# Designing a nanobody against a Streptomyces DUF6233 protein

The target is a DUF6233 domain-containing protein from an unclassified Streptomyces: MSGSEPAMPSRLELLRFLRRYLLNELARVDGWIQQETLRDEGRRGAHLRATRAAERPWWLHHEDGKPVRLHASGCFFISRHDTGGACTRREALEALAQGAEACSGCRPDTDLGVE

The starting binder is a nanobody: QVQLQESGGGLVQAGGSLRLSCAASGSGYRLIIAGWYRQAPGKEREQVAGIKDDGEIRYADSVKGRFTISRDNDTVYLQMNSLKPEDTAVYYCAAEFRSKYSDRPGDIYWGQGTQVTVSS

Modelled complex:
Amino acid sequence: MSGSEPAMPSRLELLRFLRRYLLNELARVDGWIQQETLRDEGRRGAHLRATRAAERPWWLHHEDGKPVRLHASGCFFISRHDTGGACTRREALEALAQGAEACSGCRPDTDLGVE
Amino acid sequence: QVQLQESGGGLVQAGGSLRLSCAASGSGYRLIIAGWYRQAPGKEREQVAGIKDDGEIRYADSVKGRFTISRDNDTVYLQMNSLKPEDTAVYYCAAEFRSKYSDRPGDIYWGQGTQVTVSS
């Protein structure tokens, strides 16, 4: 260090640098907190969806109030334009008994053991 | 009526690529939902990939990143890269078509299948 030039930062300059450094570190931690918060919310949401799906593992397509096709929940052949909803095992069996068609893509009749 | 014809199967070395095609024959219909399924000997048929007319795409976890489904009008494709021996199966095209003149739910049609064999 040279004693003849002001190359050494002042106490005020050092404190301002420290403050800027700490703010940067805080921003990093805030980012990590945000990511962990989103992960926690995603896990809770996944649990709730899994519980509901287990209660209603089939999906029933209706036309004019009549059941027309039964799917397993999540079947890719469920069109966004189809009117219907998730249903219980009992409702699925009733729909098949009323003449609803078992989807050939997901084959819910096999899973239900219908003979 | 609509008929589906698969093509592009065959024998390929592990790490290789194949492109499957599924062509629909018939007029007066539009493709709503299409997908590729596969069945290996002694296993149940499984969905590999699907594509809908609204742009929704789905892949099985076992093929994600290696396979790409696409469509051009009423033809559906499956590009299969980085093939593995466990990809060996008969591959089926399945599609739902609806009449261009009706909003009634369409039927689901299946192709006869094309063999894909990946040797180690």

The site centres on the target's loop from Gly74 to Asp82, where two aromatic residues, Phe76 and Phe77, precede the polar Ser79, Arg80 and His81. Target Glu63, Val68 and Arg69 contribute from strands, and Ser104 and Gly105 from a second loop. The nanobody meets this surface with all three CDRs and part of its framework.

Numbering is sequential along each chain, and residues belong to the binder unless assigned to the target. All complexes here are computer models, and every outcome is a prediction drawn from them. Each mutant is made from, and compared with, the best design so far, called the baseline.

1. Ile51Asn with Ile108Thr scores below the baseline. Ile108 in CDR3 rests against target Phe77, and Ile51 in CDR2 grazes target Phe76. The mutant has no reliable modelled pose, but polar replacements probably suit these rings less well.

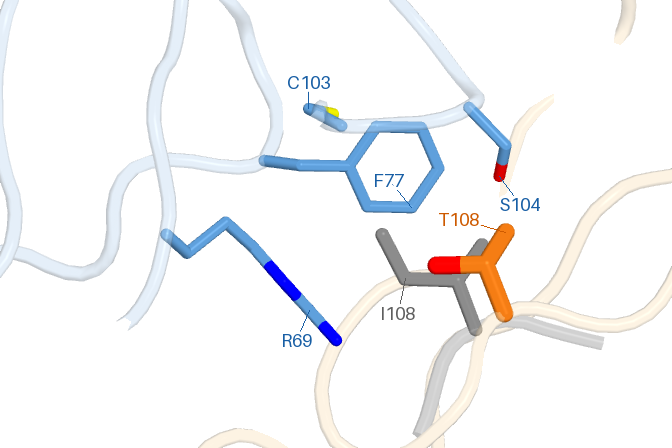
Ile108Thr, with the old side chain gray, the new one orange, and target Arg69, Phe77, Cys103 and Ser104 blue. In every panel, a dashed line is a polar contact in that particular model; a bond that most other predictions lack is treated as absent in the text.

2. Arg98Tyr in CDR3 leaves predicted binding about the same. A salt bridge to target Asp82 disappears, tyrosine finds no lasting partner, and Pro105 leaves target Glu63. These contacts appear dispensable here, and the baseline stands.

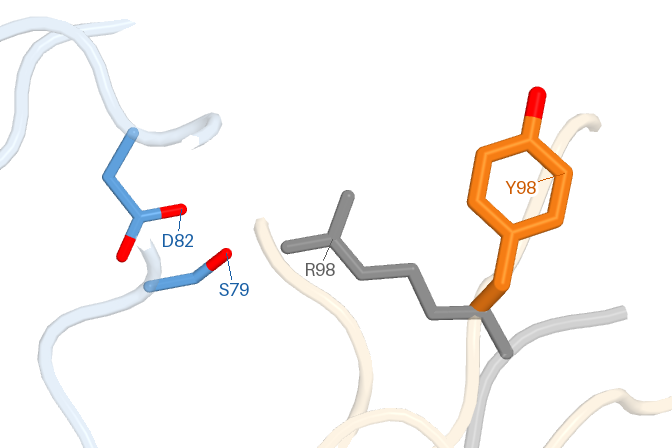
Arg98Tyr beside target Ser79 and Asp82.

3. With Gly50Asn and Ala94Phe, predicted affinity falls sharply. Gly50 in CDR2 brushes target Phe76, while Ala94 in CDR3 sits against target Phe77. The mutant cannot be placed with confidence; either larger side chain may crowd the rings.

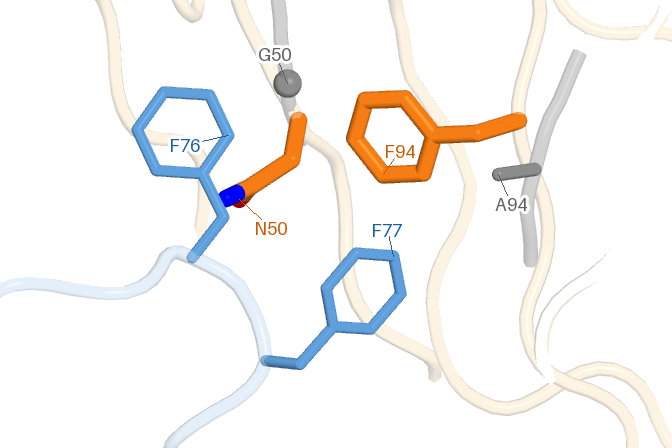
Gly50Asn and Ala94Phe with target Phe76 and Phe77.

4. Asp54Ser with Asp107Ser ranks higher and becomes the baseline. In CDR2, Ser54 still touches target Arg80, while Asp53 takes over the salt bridge and gains a hydrogen bond to target His81. Position 107 in CDR3 only skims target Arg69, before and after. The rearranged CDR2 contacts may explain the gain, though neither change is tested alone.

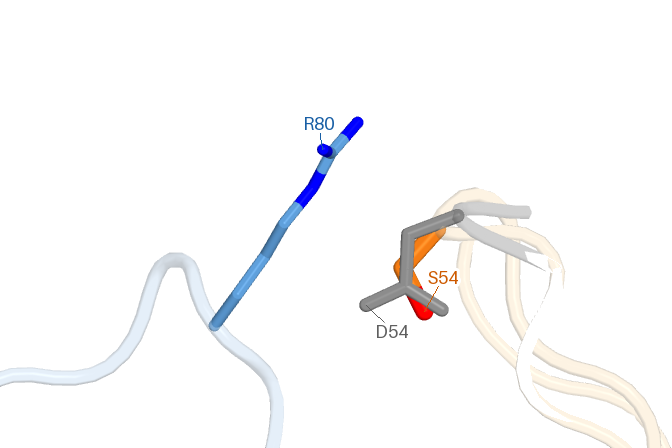
Asp54Ser beside target Arg80.

5. Ile33Phe with Ser107Leu is predicted to bind far more weakly. Ile33 in CDR1 fits against target Phe76, Phe77 and Ser79, and Ser107 lies at the edge of target Arg69. No dependable pose emerges. A rigid ring may be too wide at 33, and leucine may be ill suited to a charged neighbour.

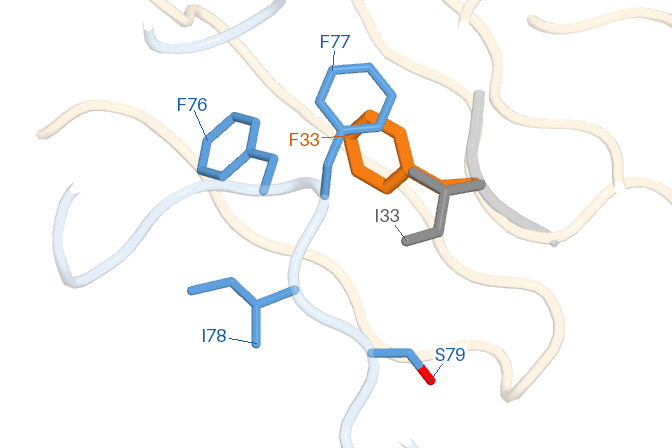
Ile33Phe with target Phe76 through Ser79.

6. Gly35Val in CDR1 makes predicted binding stronger and is carried forward. Glycine has no stable contact, whereas valine reaches both target Phe76 and Phe77. A compact hydrophobic group probably fills a gap, outweighing the loss of contact between Gln47 and target Phe76.

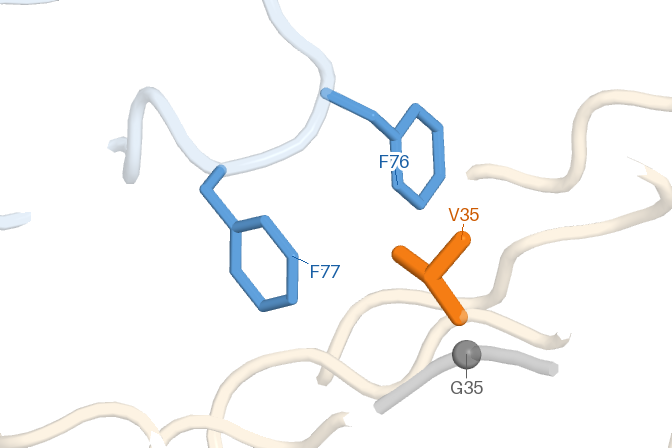
Gly35Val beside target Phe76 and Phe77.

7. Ile32Val with Ser54Lys ranks lower. Shortening residue 32 in CDR1 removes its contact with target His81, Lys54 loses touch with target Arg80, and Asp53 loses its bonds to both. Ile33 also leaves target Ser79. Reduced packing and repulsion between lysine and arginine are both plausible causes.

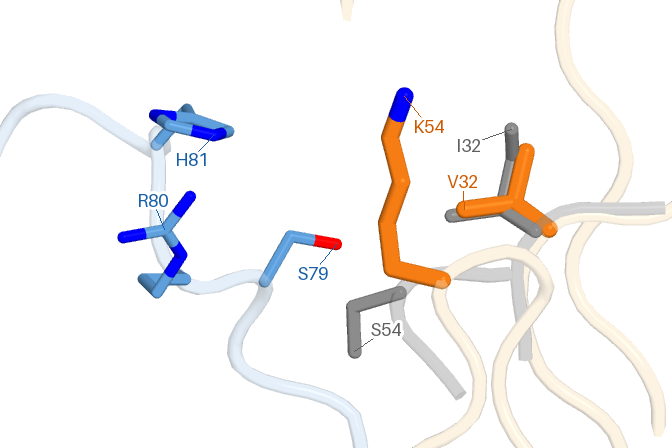
Ile32Val and Ser54Lys with target Ser79, Arg80 and His81.

8. Arg30Gly with Pro105Asp scores far below the baseline. Pro105 in CDR3 lies against target His61, Glu63 and Val68; aspartate keeps none of this, perhaps because the glutamate repels it. In CDR1, Gly30 gives up a faint contact with target His81, which Ile32 and Asp53 also lose. Either change could be responsible.

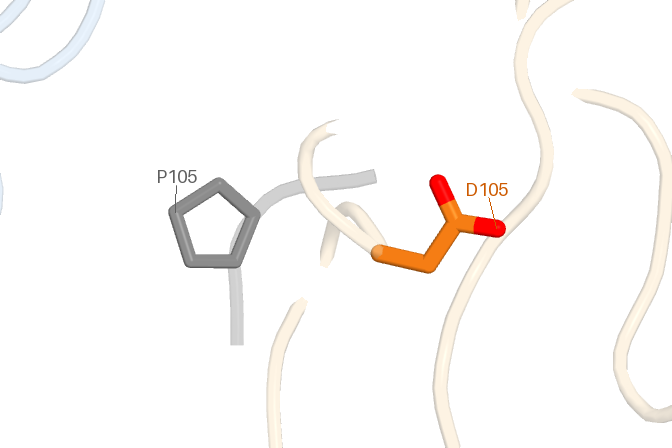
Pro105Asp, with the old binder laid onto the new pose and no target residue near enough to draw.

9. Glu56Asp in CDR2 ranks about level with the baseline and is not kept. The shorter acid retains the charge but only grazes target Phe76, suggesting that glutamate's closer packing adds little in this pose.

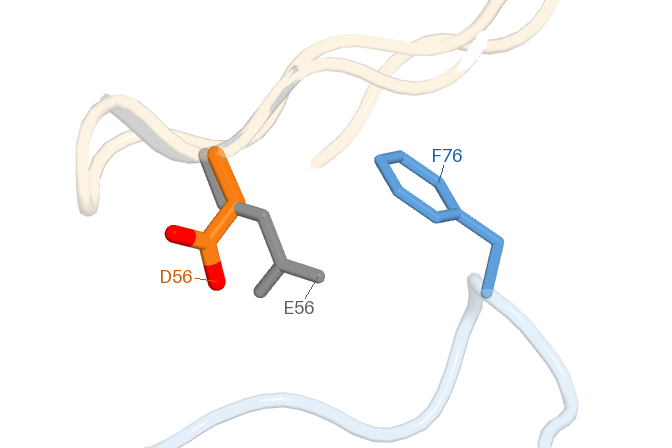
Glu56Asp beside target Phe76.

10. Predicted binding is weaker with Ser54Tyr and Ala95Pro. Tyrosine covers target Arg80 and now His81, but Asp53 loses its bonds to them and Ile32 leaves the histidine. In CDR3, Pro95 loses a slight contact with target Phe77 and may distort the backbone. A new salt bridge from Arg104 to target Glu63 apparently cannot compensate.

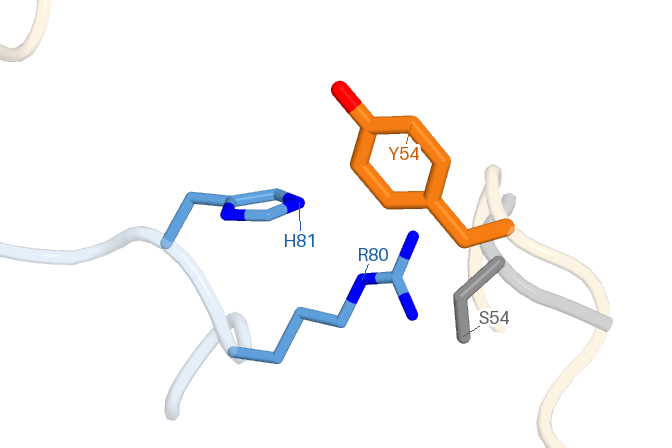
Ser54Tyr with target Arg80 and His81.

11. With Ile33Lys and Ser54Glu, predicted affinity rises, and both changes join the baseline. Lys33 gives up packing against target Phe76 and Ser79 but stays against target Phe77, hydrogen-bonds to its backbone and forms a salt bridge with target Asp82. Residue 54 trades target Arg80 for contact with target His81 and a hydrogen bond to target Ser79. The pose shifts: Ile32 and Lys52 lose some contacts, while framework Gln47 bonds to the backbone of target Gly74 and Phe76. The new polar network is a likely explanation, though the credit cannot be divided.

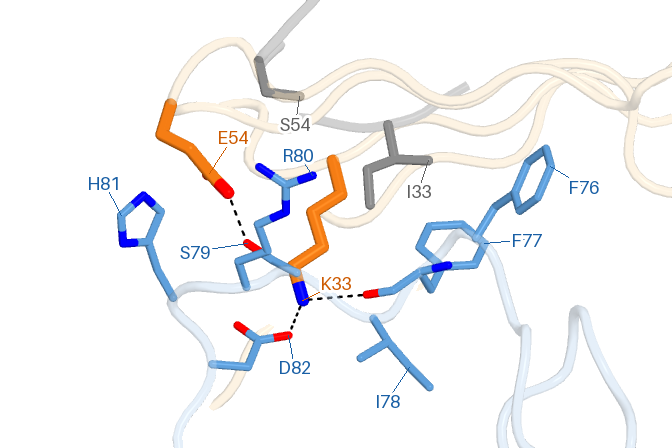
Ile33Lys and Ser54Glu with target Phe76 through Asp82.

12. Gly50His with Glu56Thr ranks far lower. In the current baseline, Glu56 bonds to target Ser79 and forms a salt bridge with target Arg80, which short, neutral threonine cannot reproduce. Histidine at 50 may also crowd target Phe76, although the mutant's pose is too uncertain to tell.

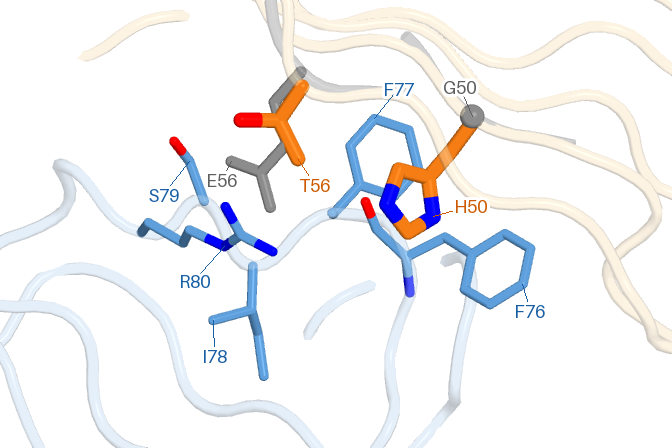
Gly50His and Glu56Thr, laid onto the earlier design's pose, with target Phe76 through Arg80.

13. Glu96Lys with Ser107Asn makes predicted binding much weaker. Both positions lie in CDR3 near target Arg69, which pairs with Glu96 and scarcely meets Ser107. There is no trustworthy pose, but turning attraction into repulsion at 96 seems the likelier cause.

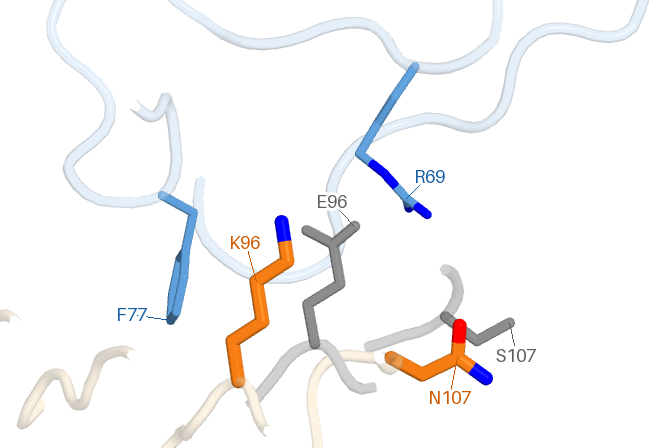
Glu96Lys and Ser107Asn with target Arg69 and Phe77.

14. Glu56Lys with Ile108Phe scores far below the baseline. Lysine reverses the charge that pairs with target Arg80, and phenylalanine may overfill the space Ile108 occupies against target Arg69 and Phe77. With no convincing pose, both explanations remain inferences.

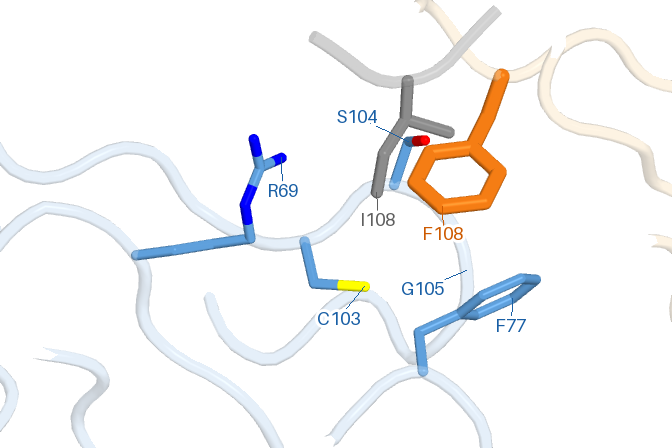
Ile108Phe with target Arg69, Phe77 and Cys103 through Gly105.

15. With Ala34Pro and Gly106Arg, predicted affinity falls steeply. Arg106 in CDR3 keeps the backbone hydrogen bond to target Arg69 and pairs with target Asp82, but Lys33 loses that salt bridge. Framework Tyr37 also leaves target Phe77 and Gly105. Residue 34 has little contact in either form, so proline may act by distorting the CDR1 backbone.

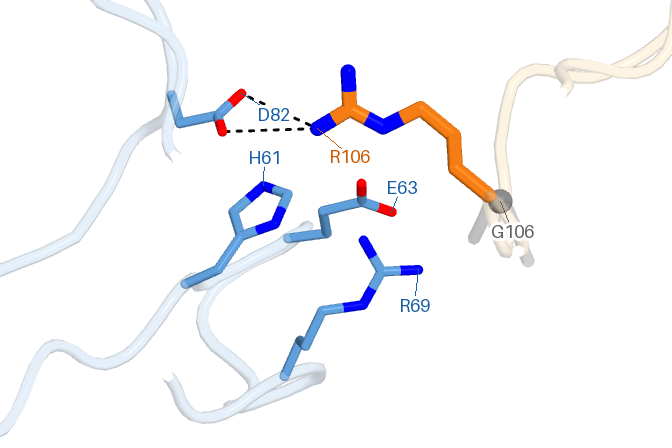
Gly106Arg with target His61, Glu63, Arg69 and Asp82.

16. Arg58Ser with Glu96Asn is predicted to bind far more weakly. Arg58 in CDR2 bonds to the backbone of target Cys75 and lies against target Phe76, while Glu96 pairs with target Arg69. The mutant's placement is unresolved, but serine probably lacks the reach, and asparagine the charge, for these roles.

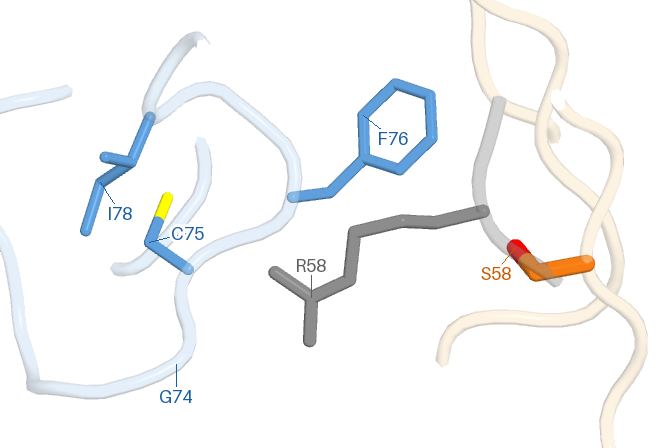
Arg58Ser with target Gly74, Cys75, Phe76 and Ile78.

The best design carries Ile33Lys, Gly35Val, Asp54Glu and Asp107Ser, has a confidently modelled interface, and ranks far higher than the start: QVQLQESGGGLVQAGGSLRLSCAASGSGYRLIKAVWYRQAPGKEREQVAGIKDEGEIRYADSVKGRFTISRDNDTVYLQMNSLKPEDTAVYYCAAEFRSKYSDRPGSIYWGQGTQVTVSS

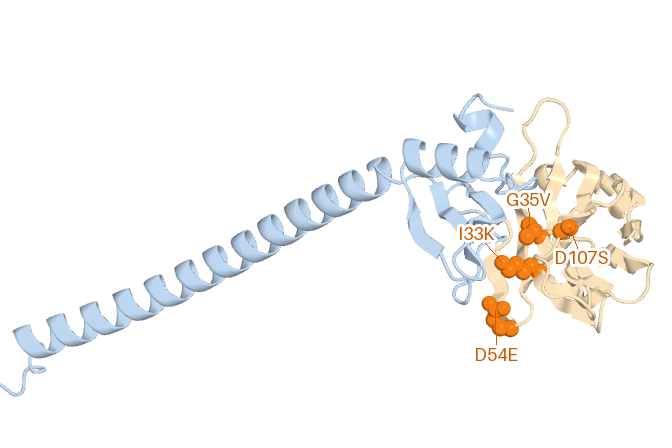
The final complex, with the target pale blue, the binder pale orange and side chains that differ from the start as orange spheres.

The predictions favor a binder that surrounds target Phe76 and Phe77 without crowding them, using Val35, Tyr37, Ala94 and Ile108, with glycine at 50. Val35 is the only gain traced to a single change. Around this core they favor complementary charges: Lys33 for target Asp82, Glu56 for target Arg80 and Glu96 for target Arg69. Glu54 bonds to target Ser79, and the long polar side chains of Gln47, Lys52 and Arg58 reach that loop's backbone. Arg45 and Trp110 hold the target's second loop, while Pro105 and Gly106 meet its strand.

The predictions disfavor added bulk at 50 and 94, aromatic rings at 33 and 108, lysine at 54, loss of the acids at 56 and 96, shortening Arg58, charges at 105 and 106, and proline at 34 or 95. Each of these cautions comes from a double mutant, so no single change can be blamed with certainty.